# Interface mutations in a nanobody designed against Protein yippee-like

## The target and its site

The target was Protein yippee-like, a member of a conserved eukaryotic family. The binder was a 114-residue nanobody (VHH), numbered sequentially along its chain rather than by an antibody scheme.

Target sequence: MAPRGGTAQAEQHARTFRSYLPMGVRTYSCIHCRAHLADHHQLISKSFQGSQGRAYLFNSVVNVGCGPAEERVLLTGLHAVADIYCESCKTTLGWKYEHAFETSQKYKEGKYIIEVAHMVKENCWE

Starting nanobody: QVQLVESGGGLVQVGGSLRLSCVVSGSNFEDAAVGWYRQAPGKRREMVADIGMFGDTNYAGSVKGRFTISRDNAKKTSYLQMNNVKPEDTGVYYCRLIHEVGYWGQGTQVTVSS

Backbone model:
């Protein structure tokens, strides 16, 4: 919840979320509310797809809530995945791989997909 | 059509060294992590090492300090330098590009002899 404020500058200061990524690193933020989502160095692969186009696989993320895990048959086999959302503004972000039933796919377990359409680059980008 | 070709395998004596190469074509190699795995007869394929897009590395405990993974994005190639090899390092070595489809190479045999 953003605290109540008066001016547009106060509204920028009222964007509050639970975790802040370290200063001085490249980060991704929620496109709607600018909550921090991921450190660029947590990026594992840019070579994924979601319903809104290109998606990135991250080792870890912040300020992200998970829905219930559901079994889904994906292109690469059966997985248990949970939809993920920005904790701050509840916008849909992508999904988390909870379990991969094929041994060859277990490298995804515990990792997060965020669709590029839901992110903006923030902090220390050139 | 993503393709990965491992090479550099062969016979090596215990305590010796060997360098494996994995050349990737048909993809943006630089946009994904690369992993090396191995499989001994009758065993499951296991992770040996991986290297991220930014050069960060991880190793299985059994090879840490002996193996070094690297990548050369200009050549679209990952290397696995195997030093001080042991009999338990024998197996088929595979490289993998971390991609939604999860592409694998055909494998290269490494045999450690005493």
């Amino acid at each position: 919840m953003a605290p109540r404020g008066g001016t547009a500058q106060a509204e920028q200061h009222a964007r509050t979320f639970r975790s802040y990524l370290p200063m001085g690193v490249r980060t991704y933020s929620c496109i709607h509310c600018r909550a921090h989502l991921a450190d660029h160095h947590q990026l594992i692969s840019k070579s994924f797809q979601g319903s809104q186009g290109r998606a990135y696989l991250f080792n870890s993320v912040v300020n992200v809530g998970c829905g219930p895990a559901e079994e889904r048959v994906l292109l690469t086999g059966l997985h248990a995945v949970a939809d993920i959302y920005c904790e701050s503004c509840k916008t849909t972000l992508g999904w988390k791989y909870e379990h991969a039933f094929e041994t060859s796919q277990k490298y995804k377990e515990g990792k997060y997909i965020i669709e590029v359409a839901h992110m903006v680059k923030e902090n220390c980008w050139e | 059509q993503v393709q990965l070709v491992e090479s550099g395998g062969g016979l090596v004596q215990v305590g010796g060294s060997l360098r494996l190469s994995c050349v990737v074509s048909g993809s943006n190699f630089e946009d994904a992590a690369v992993g090396w795995y191995r499989q001994a007869p009758g065993k499951r394929r296991e992770m040996v090492a991986d290297i991220g897009m930014f050069g960060d590395t991880n190793y299985a405990g059994s090879v840490k300090g002996r193996f070094t993974i690297s990548r050369d994005n200009a050549k679209k190639t990952s290397y696995l330098q195997m030093n001080n090899v042991k009999p338990e390092d024998t197996g088929v070595y595979y490289c993998r590009l971390i991609h939604e489809v999860g592409y694998w190479g055909q494998g290269t045999q490494v045999t450690v002899s005493s």

The site centred on the target loop from L43 to Q49, flanked by a helical turn carrying H40 and H41 and another carrying S104, Q105 and Y107. The nanobody's CDR1 and CDR3 hydrogen-bonded to the backbone of this loop, CDR2 rested on L43, K46 and the histidines, and CDR3 also reached Y107.

All structures and statements about binding here come from computation, not experiment. In each trial, a script mutated the incumbent, the best design up to that point, and the variant was compared with it. Mutations always refer to the nanobody.

## The histidine patch and the CDR3 contacts

Trial 1 introduced F54N/I98V/E100T, and predicted affinity was much lower. In the incumbent, binder F54 lay against target H40 and H41, while binder I98 packed on target I44 and Y107. Binder E100 rested on target F48 and hydrogen-bonded to the backbone of S47 and Q49. The variant could not be placed reliably, leaving its new contacts unknown, and the starting design was retained.

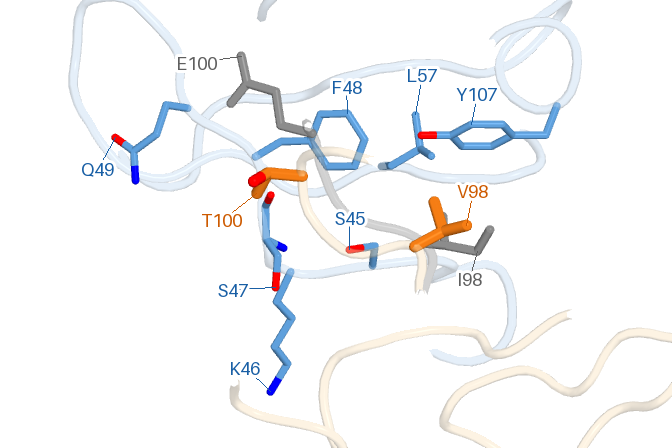
E100T and I98V laid onto the incumbent's pose near target S45–Q49 and Y107, with old side chains in gray, new ones in orange and target residues in blue. Here and below, any dashes link polar atoms that lie close in one sampled model; the description keeps to bonds found in a majority of the models.

In trial 2, A33V/F54W was expected to reduce affinity sharply and was discarded. Binder A33 had paired backbone to backbone with target I44, a close approach that a branched valine might hinder. Tryptophan might likewise have outgrown the space beside the target histidines, but no dependable model emerged to test either idea.

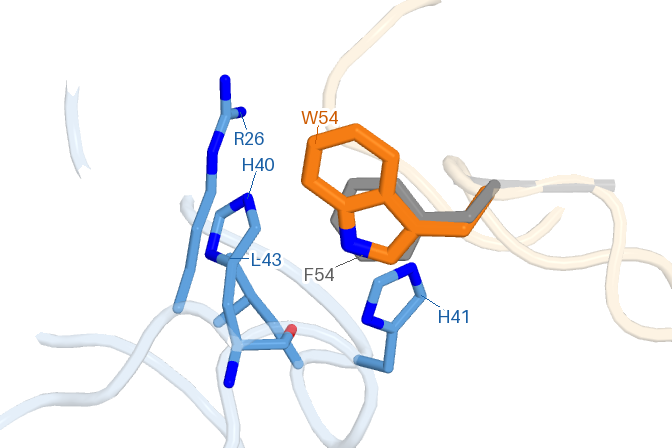
F54W laid onto the incumbent's pose, with target R26, H40, H41 and L43.

Trial 3, I98V/G102S, left predicted affinity essentially unchanged, so the incumbent stayed. Binder V98 kept the backbone hydrogen bond to target S45 and the packing on Y107, but no longer packed on I44. Binder S102 hydrogen-bonded to target Y107, which glycine had only grazed. These changes may have offset each other, and the tolerance of valine suggested that trial 1 owed more to its other mutations.

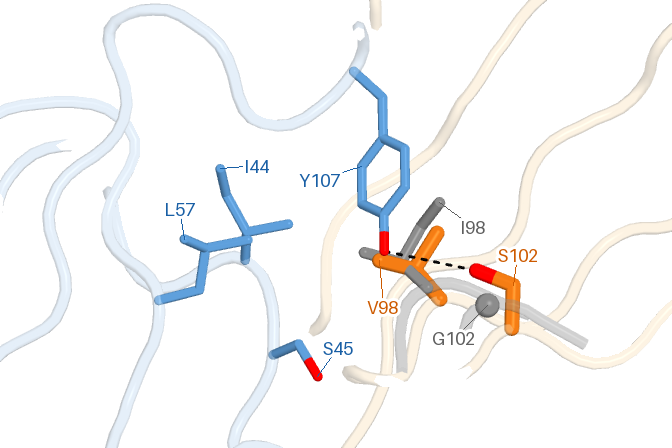
I98V and G102S, with target I44, S45, L57 and Y107.

## CDR1 and CDR3 along the target loop

With D31T/A32T/R96Y in trial 4, predicted affinity fell steeply. Binder D31 had packed on target K46 and paired with its backbone, while binder A32 skimmed I44 and S45. Binder R96 had packed on target Y107 and hydrogen-bonded to the S104 backbone. The rejected variant lacked a credible pose, possibly because neutral replacements suited these polar surroundings less well.

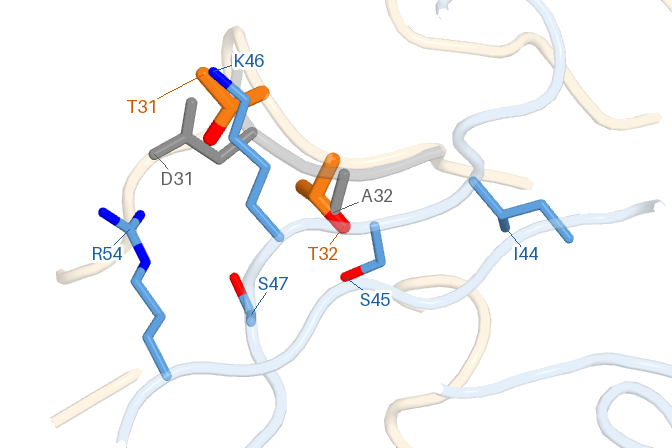
D31T and A32T superimposed on the incumbent's pose, beside target I44–S47 and R54.

Trial 5 combined F54Y/E100F, which was expected to reduce affinity greatly and was not kept. Tyrosine added a hydroxyl to the ring lying on target H40 and H41. Phenylalanine put a bulky, nonpolar group where glutamate had met the target's S47–Q49 segment. With the complex poorly defined, neither mutation could be singled out.

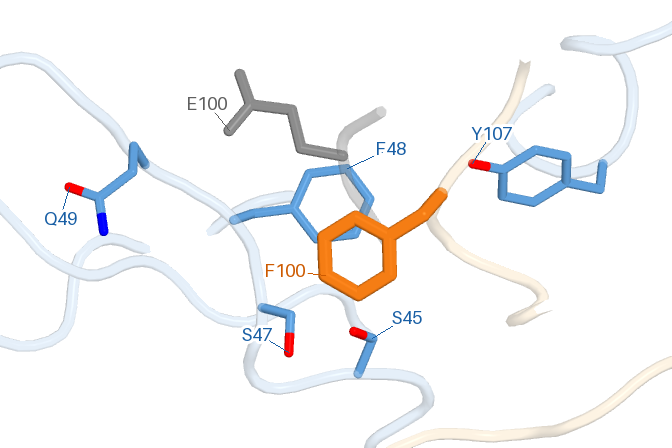
E100F laid onto the incumbent's pose, near target S47, F48, Q49 and Y107.

Predicted affinity was far lower for D31Y/R96S/I98L in trial 6, and the incumbent stood. Tyrosine removed the negative charge beside target K46, and serine was probably too short to reach target S104 as arginine had. Leucine changed the branching of the side chain against target I44 and Y107. No trustworthy pose showed which mattered.

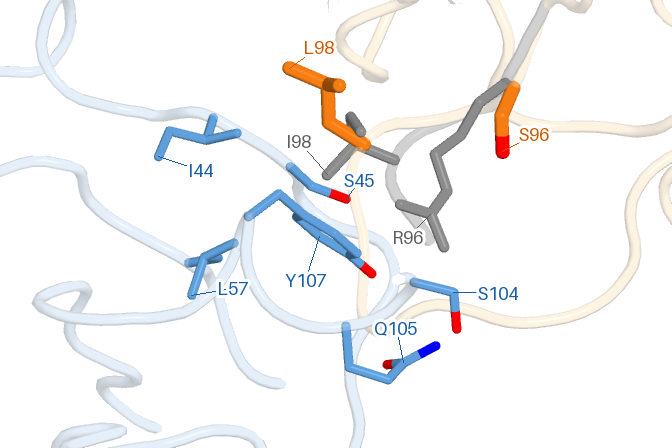
I98L and R96S placed on the incumbent's pose, with target I44, S45, S104 and Y107.

Trial 7 tested A33G/E100L, for which predicted affinity dropped heavily. Both original residues had made backbone hydrogen bonds, to target I44 and S47 respectively. Glycine may have loosened CDR1, while leucine offered no polar group to the target's S47–Q49 segment. The variant had no settled placement and was set aside.

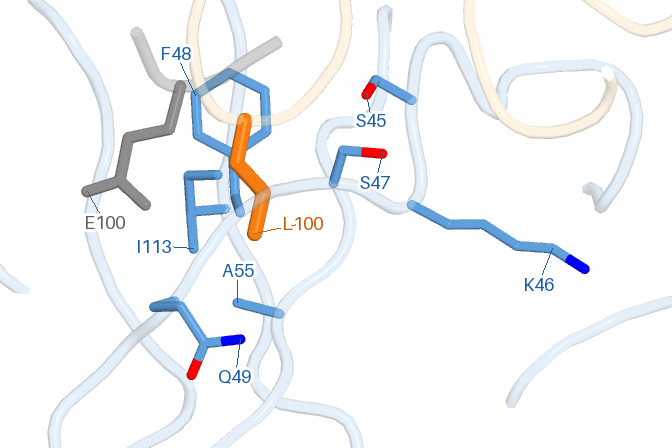
E100L laid onto the incumbent's pose, with target S45–Q49, A55 and I113.

A33F/E100L, in trial 8, was also expected to reduce affinity by a wide margin, yielded no reliable pose and was dropped. A phenyl ring could have crowded the backbone pairing with target I44. The similar result with tiny and large residues at binder position 33 cast suspicion on the shared E100L, though it was never tested alone.

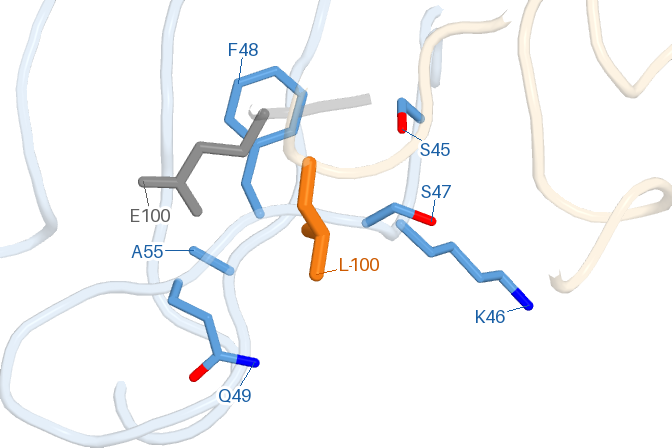
E100L superimposed on the incumbent's pose, beside target S45–Q49 and A55.

In trial 9, A33I/R96L/E100R gave much lower predicted affinity, leaving the incumbent in place. Isoleucine added bulk beside target I44, leucine lacked arginine's hydrogen-bonding group for target S104, and E100R reversed the charge next to target F48 and Q49. Any of these could have contributed, as the resulting model was too uncertain to interpret.

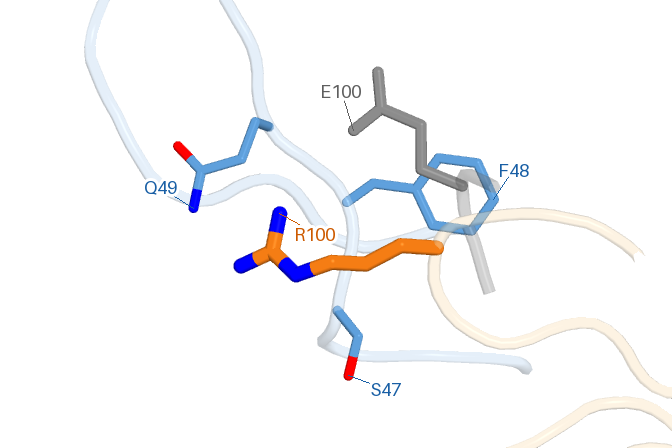
E100R, with target S47, F48 and Q49.

## CDR3 between the target loop and Y107

Trial 10 brought together F54L/H99Y/V101G, and predicted affinity declined severely. Leucine removed the flat ring from the target histidines. Binder H99 had packed on target S47 and made a backbone hydrogen bond to Y107, whereas binder V101 only brushed target L75, T76 and Q105. Extra bulk and flexibility may have unsettled CDR3, but the discarded variant gave no firm pose.

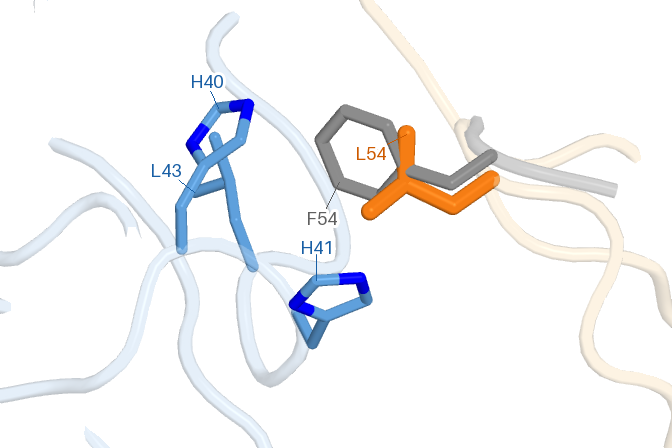
F54L, with target H40, H41 and L43.

For R96E/I98A/H99F in trial 11, predicted affinity was markedly lower, and the incumbent was kept. All three original residues had contacted target Y107. The mutations reversed a charge, cut back the hydrophobic side chain on target I44 and placed a larger ring by target S47. Together they plausibly undermined CDR3's footing, although the complex could not be modelled with confidence.

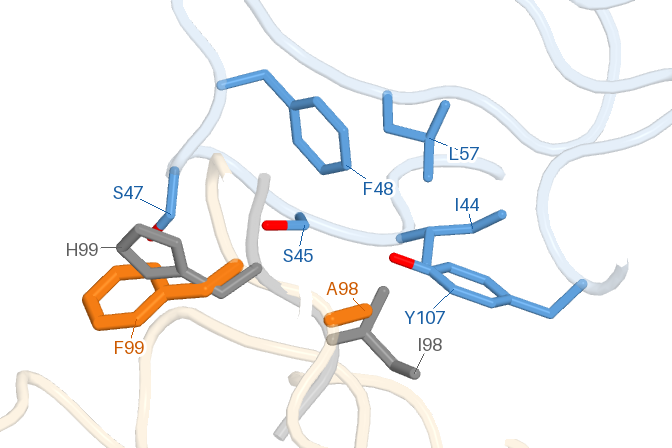
I98A and H99F, with target I44, S45, S47, F48 and Y107.

Trial 12, R96V/I98S, was expected to reduce affinity substantially and was not adopted. Valine could not reproduce arginine's side-chain hydrogen bonding near target S104, and serine offered little nonpolar surface to target I44 and Y107. No convincing pose was found, but the contrast with trial 3 was consistent with a need for hydrophobic bulk at binder position 98.

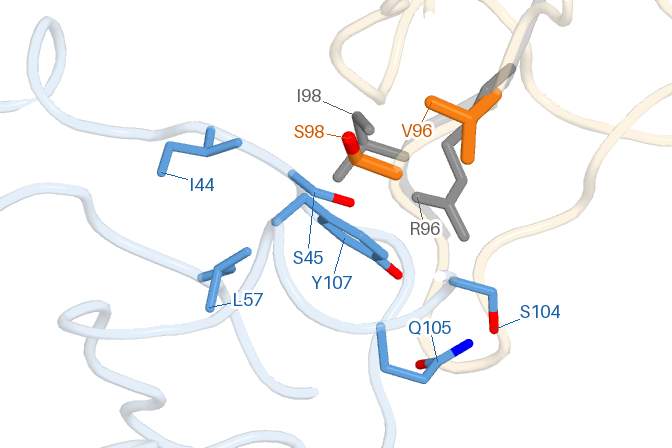
I98S and R96V, with target I44, S45, S104, Q105 and Y107.

In trial 13, E100D/G102L gave higher predicted affinity and became the incumbent. Binder D100 preserved glutamate's packing on target F48 and its hydrogen bonds to the S47 and Q49 backbone. Binder L102 lightly touched target T76, S104 and Q105, where glycine had grazed Y107. These contacts hardly explained the gain. A shorter acid and the replacement of a flexible glycine may have steadied CDR3.

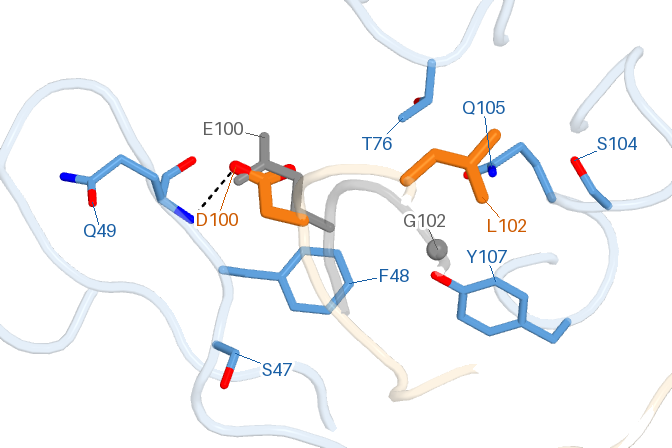
E100D and G102L, with target S47–Q49, T76, S104, Q105 and Y107.

## The K46 region and neighbouring contacts

Trial 14 applied D31H/A32F/F54G, and predicted affinity was far below that of the new incumbent, which was retained. In that design, binder D31 formed a salt bridge with target K46, and binder A32 packed on target S45. The variant, whose position was unresolved, removed that acid, probably crowded S45 and left no side chain at binder position 54 to cover the histidines.

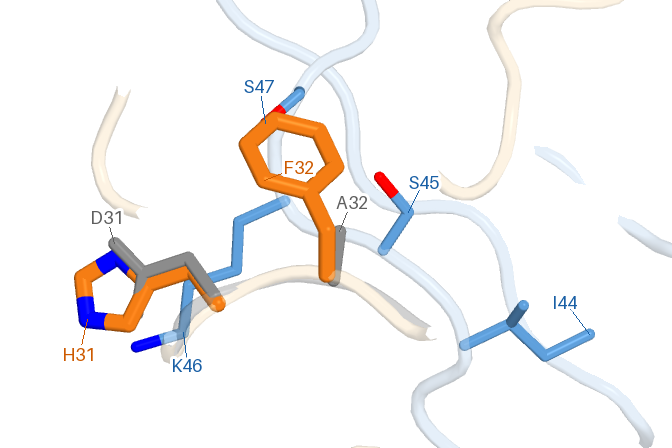
D31H and A32F laid onto the incumbent's pose, with target I44–S47.

R96S/I98L/D100H, in trial 15, was expected to reduce affinity strongly and was rejected. Binder R96 had hydrogen-bonded to target S104 and Y107, binder I98 had packed on target S45, F48 and Y107, and binder D100 had held the S47–Q49 segment. No secure pose remained. R96S/I98L had also appeared in trial 6, so that pair may have been responsible without D100H.

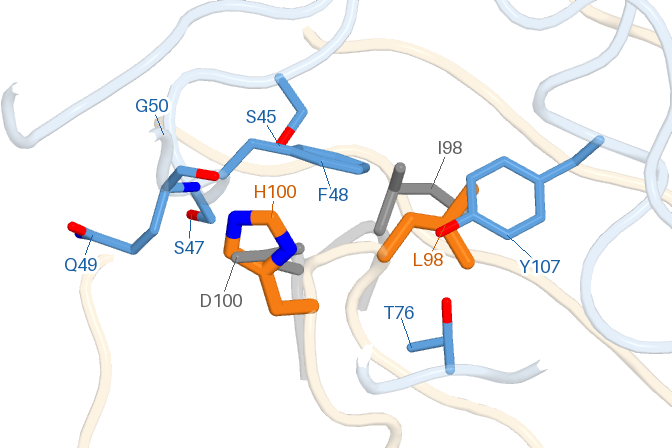
D100H and I98L, with target S45, S47–G50, T76 and Y107.

Trial 16 examined D31W/A32T/R96Y, for which predicted affinity was very much lower. Tryptophan could not form the salt bridge to target K46, threonine added a branch against target S45, and tyrosine changed the reach toward target S104 and Y107. As in trial 4, which shared A32T/R96Y, the variant was not reliably positioned and was abandoned.

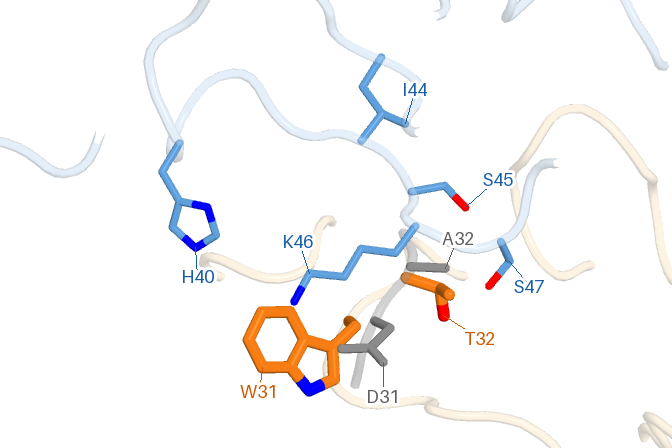
D31W and A32T placed on the incumbent's pose, with target H40 and I44–S47.

With A32F/F54L in trial 17, predicted affinity fell a long way, and the incumbent remained. Phenylalanine may have been too large for alanine's place against target S45, while leucine could not stack on target H40 and H41 as a ring can. The pose was uncertain, and both mutations had appeared in earlier large predicted losses, so their effects could not be separated.

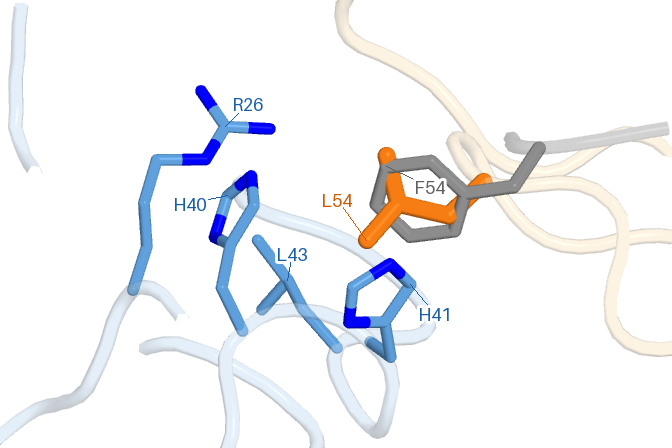
F54L, with target R26, H40, H41 and L43.

## The L43 and I44 end of the loop

Trial 18 introduced A33S/H99A/V101D, which was expected to enhance affinity and replaced the incumbent. Binder S33 kept the backbone pairing with target I44 and added a hydrogen bond to that backbone, as a small hydroxyl-bearing residue can. Binder A99 still packed on target S47, and binder D101 grazed target L75 and T76, where valine had lacked a steady contact.

Elsewhere, binder M47, M53 and L102 gained packing on target Y107, I44 and T76, respectively, while binder R96 lost its bond to S104 and its packing on Y107. The serine offered a plausible explanation, but no variant isolated it.

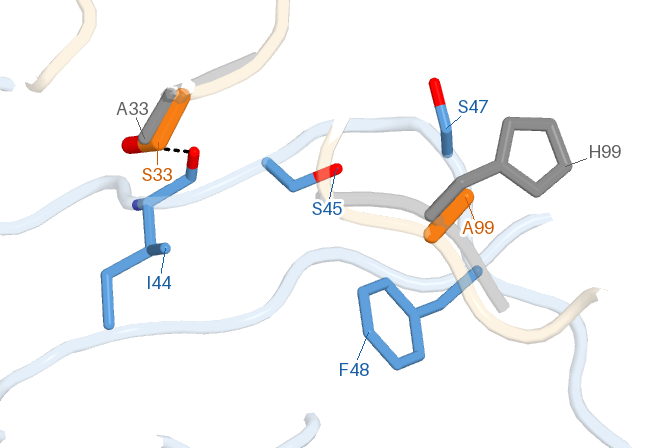
H99A and A33S, with target I44, S45, S47 and F48.

In trial 19, M53V/N58K gave higher predicted affinity and was carried forward. Binder V53 packed on target L43 but gave up methionine's contact with I44. Neither asparagine nor lysine at binder position 58 touched the target consistently.

The pose shifted, however. Binder F54 gained packing on target L43 and W125, and the salt bridge of binder D31 moved from target K46 to target R54. Packing was lost between binder A32 and target S45, and between binder M47 and target Y107. The compact valine may have let CDR2 settle differently, though a contribution from N58K could not be excluded.

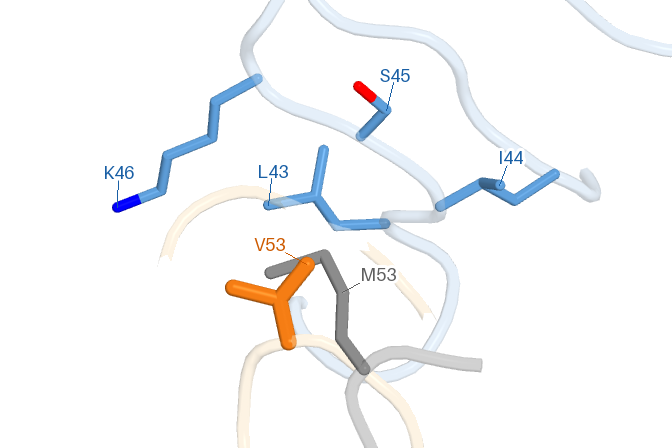
M53V, with target L43, I44, S45 and K46.

## The complete interface

The best design overall came from trial 19 and carried A33S/M53V/N58K/H99A/E100D/V101D/G102L. Its predicted affinity was much higher than that of the starting nanobody, and its interface was modelled with confidence.

Final nanobody: QVQLVESGGGLVQVGGSLRLSCVVSGSNFEDASVGWYRQAPGKRREMVADIGVFGDTKYAGSVKGRFTISRDNAKKTSYLQMNNVKPEDTGVYYCRLIADDLYWGQGTQVTVSS

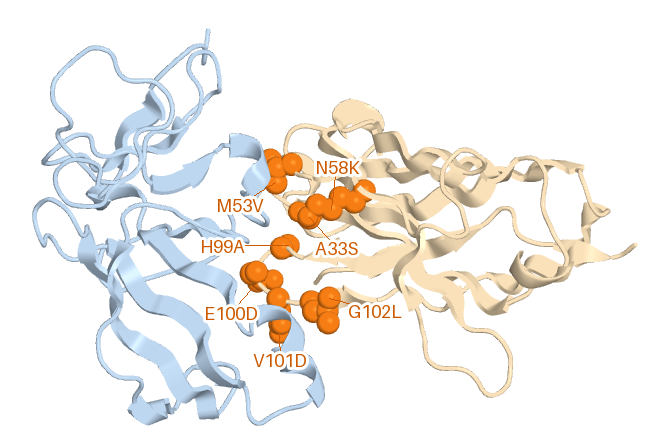
The final complex, with the target in pale blue, the nanobody in pale orange and side chains differing from the start as orange spheres.

In this model, binder D56 packed on target H41, and CDR3 sat differently than at the start. Binder A99 made the backbone hydrogen bond to target S45, and binder D100 packed on target S47. Binder D101 hydrogen-bonded to target Q105 and Y107, while binder L102 packed on Y107 and bonded to it through the backbone.

Overall, the predictions favored a binder that hydrogen-bonds along the backbone of the target's I44–K46 segment and packs on both flanks. In CDR1, this meant an acid at position 31 near target K46 and R54, and small residues at 32 and 33, with serine able to bond to the I44 backbone. In CDR2, they favored a compact hydrophobic residue at 53 on target L43, and phenylalanine at 54 against target H40, L43 and W125. In CDR3, they favored isoleucine or valine at 98 against target Y107, a small residue at 99, aspartates at 100 and 101, and leucine at 102.

The predictions disfavored variants that put bulky or branched residues at binder positions 32 or 33, removed the acid at 31 or 100, or replaced binder F54. Every variant replacing binder R96 also fared poorly, although that residue was not among the final model's main contacts. Because mutations always came in groups, these preferences remain inferences about individual positions.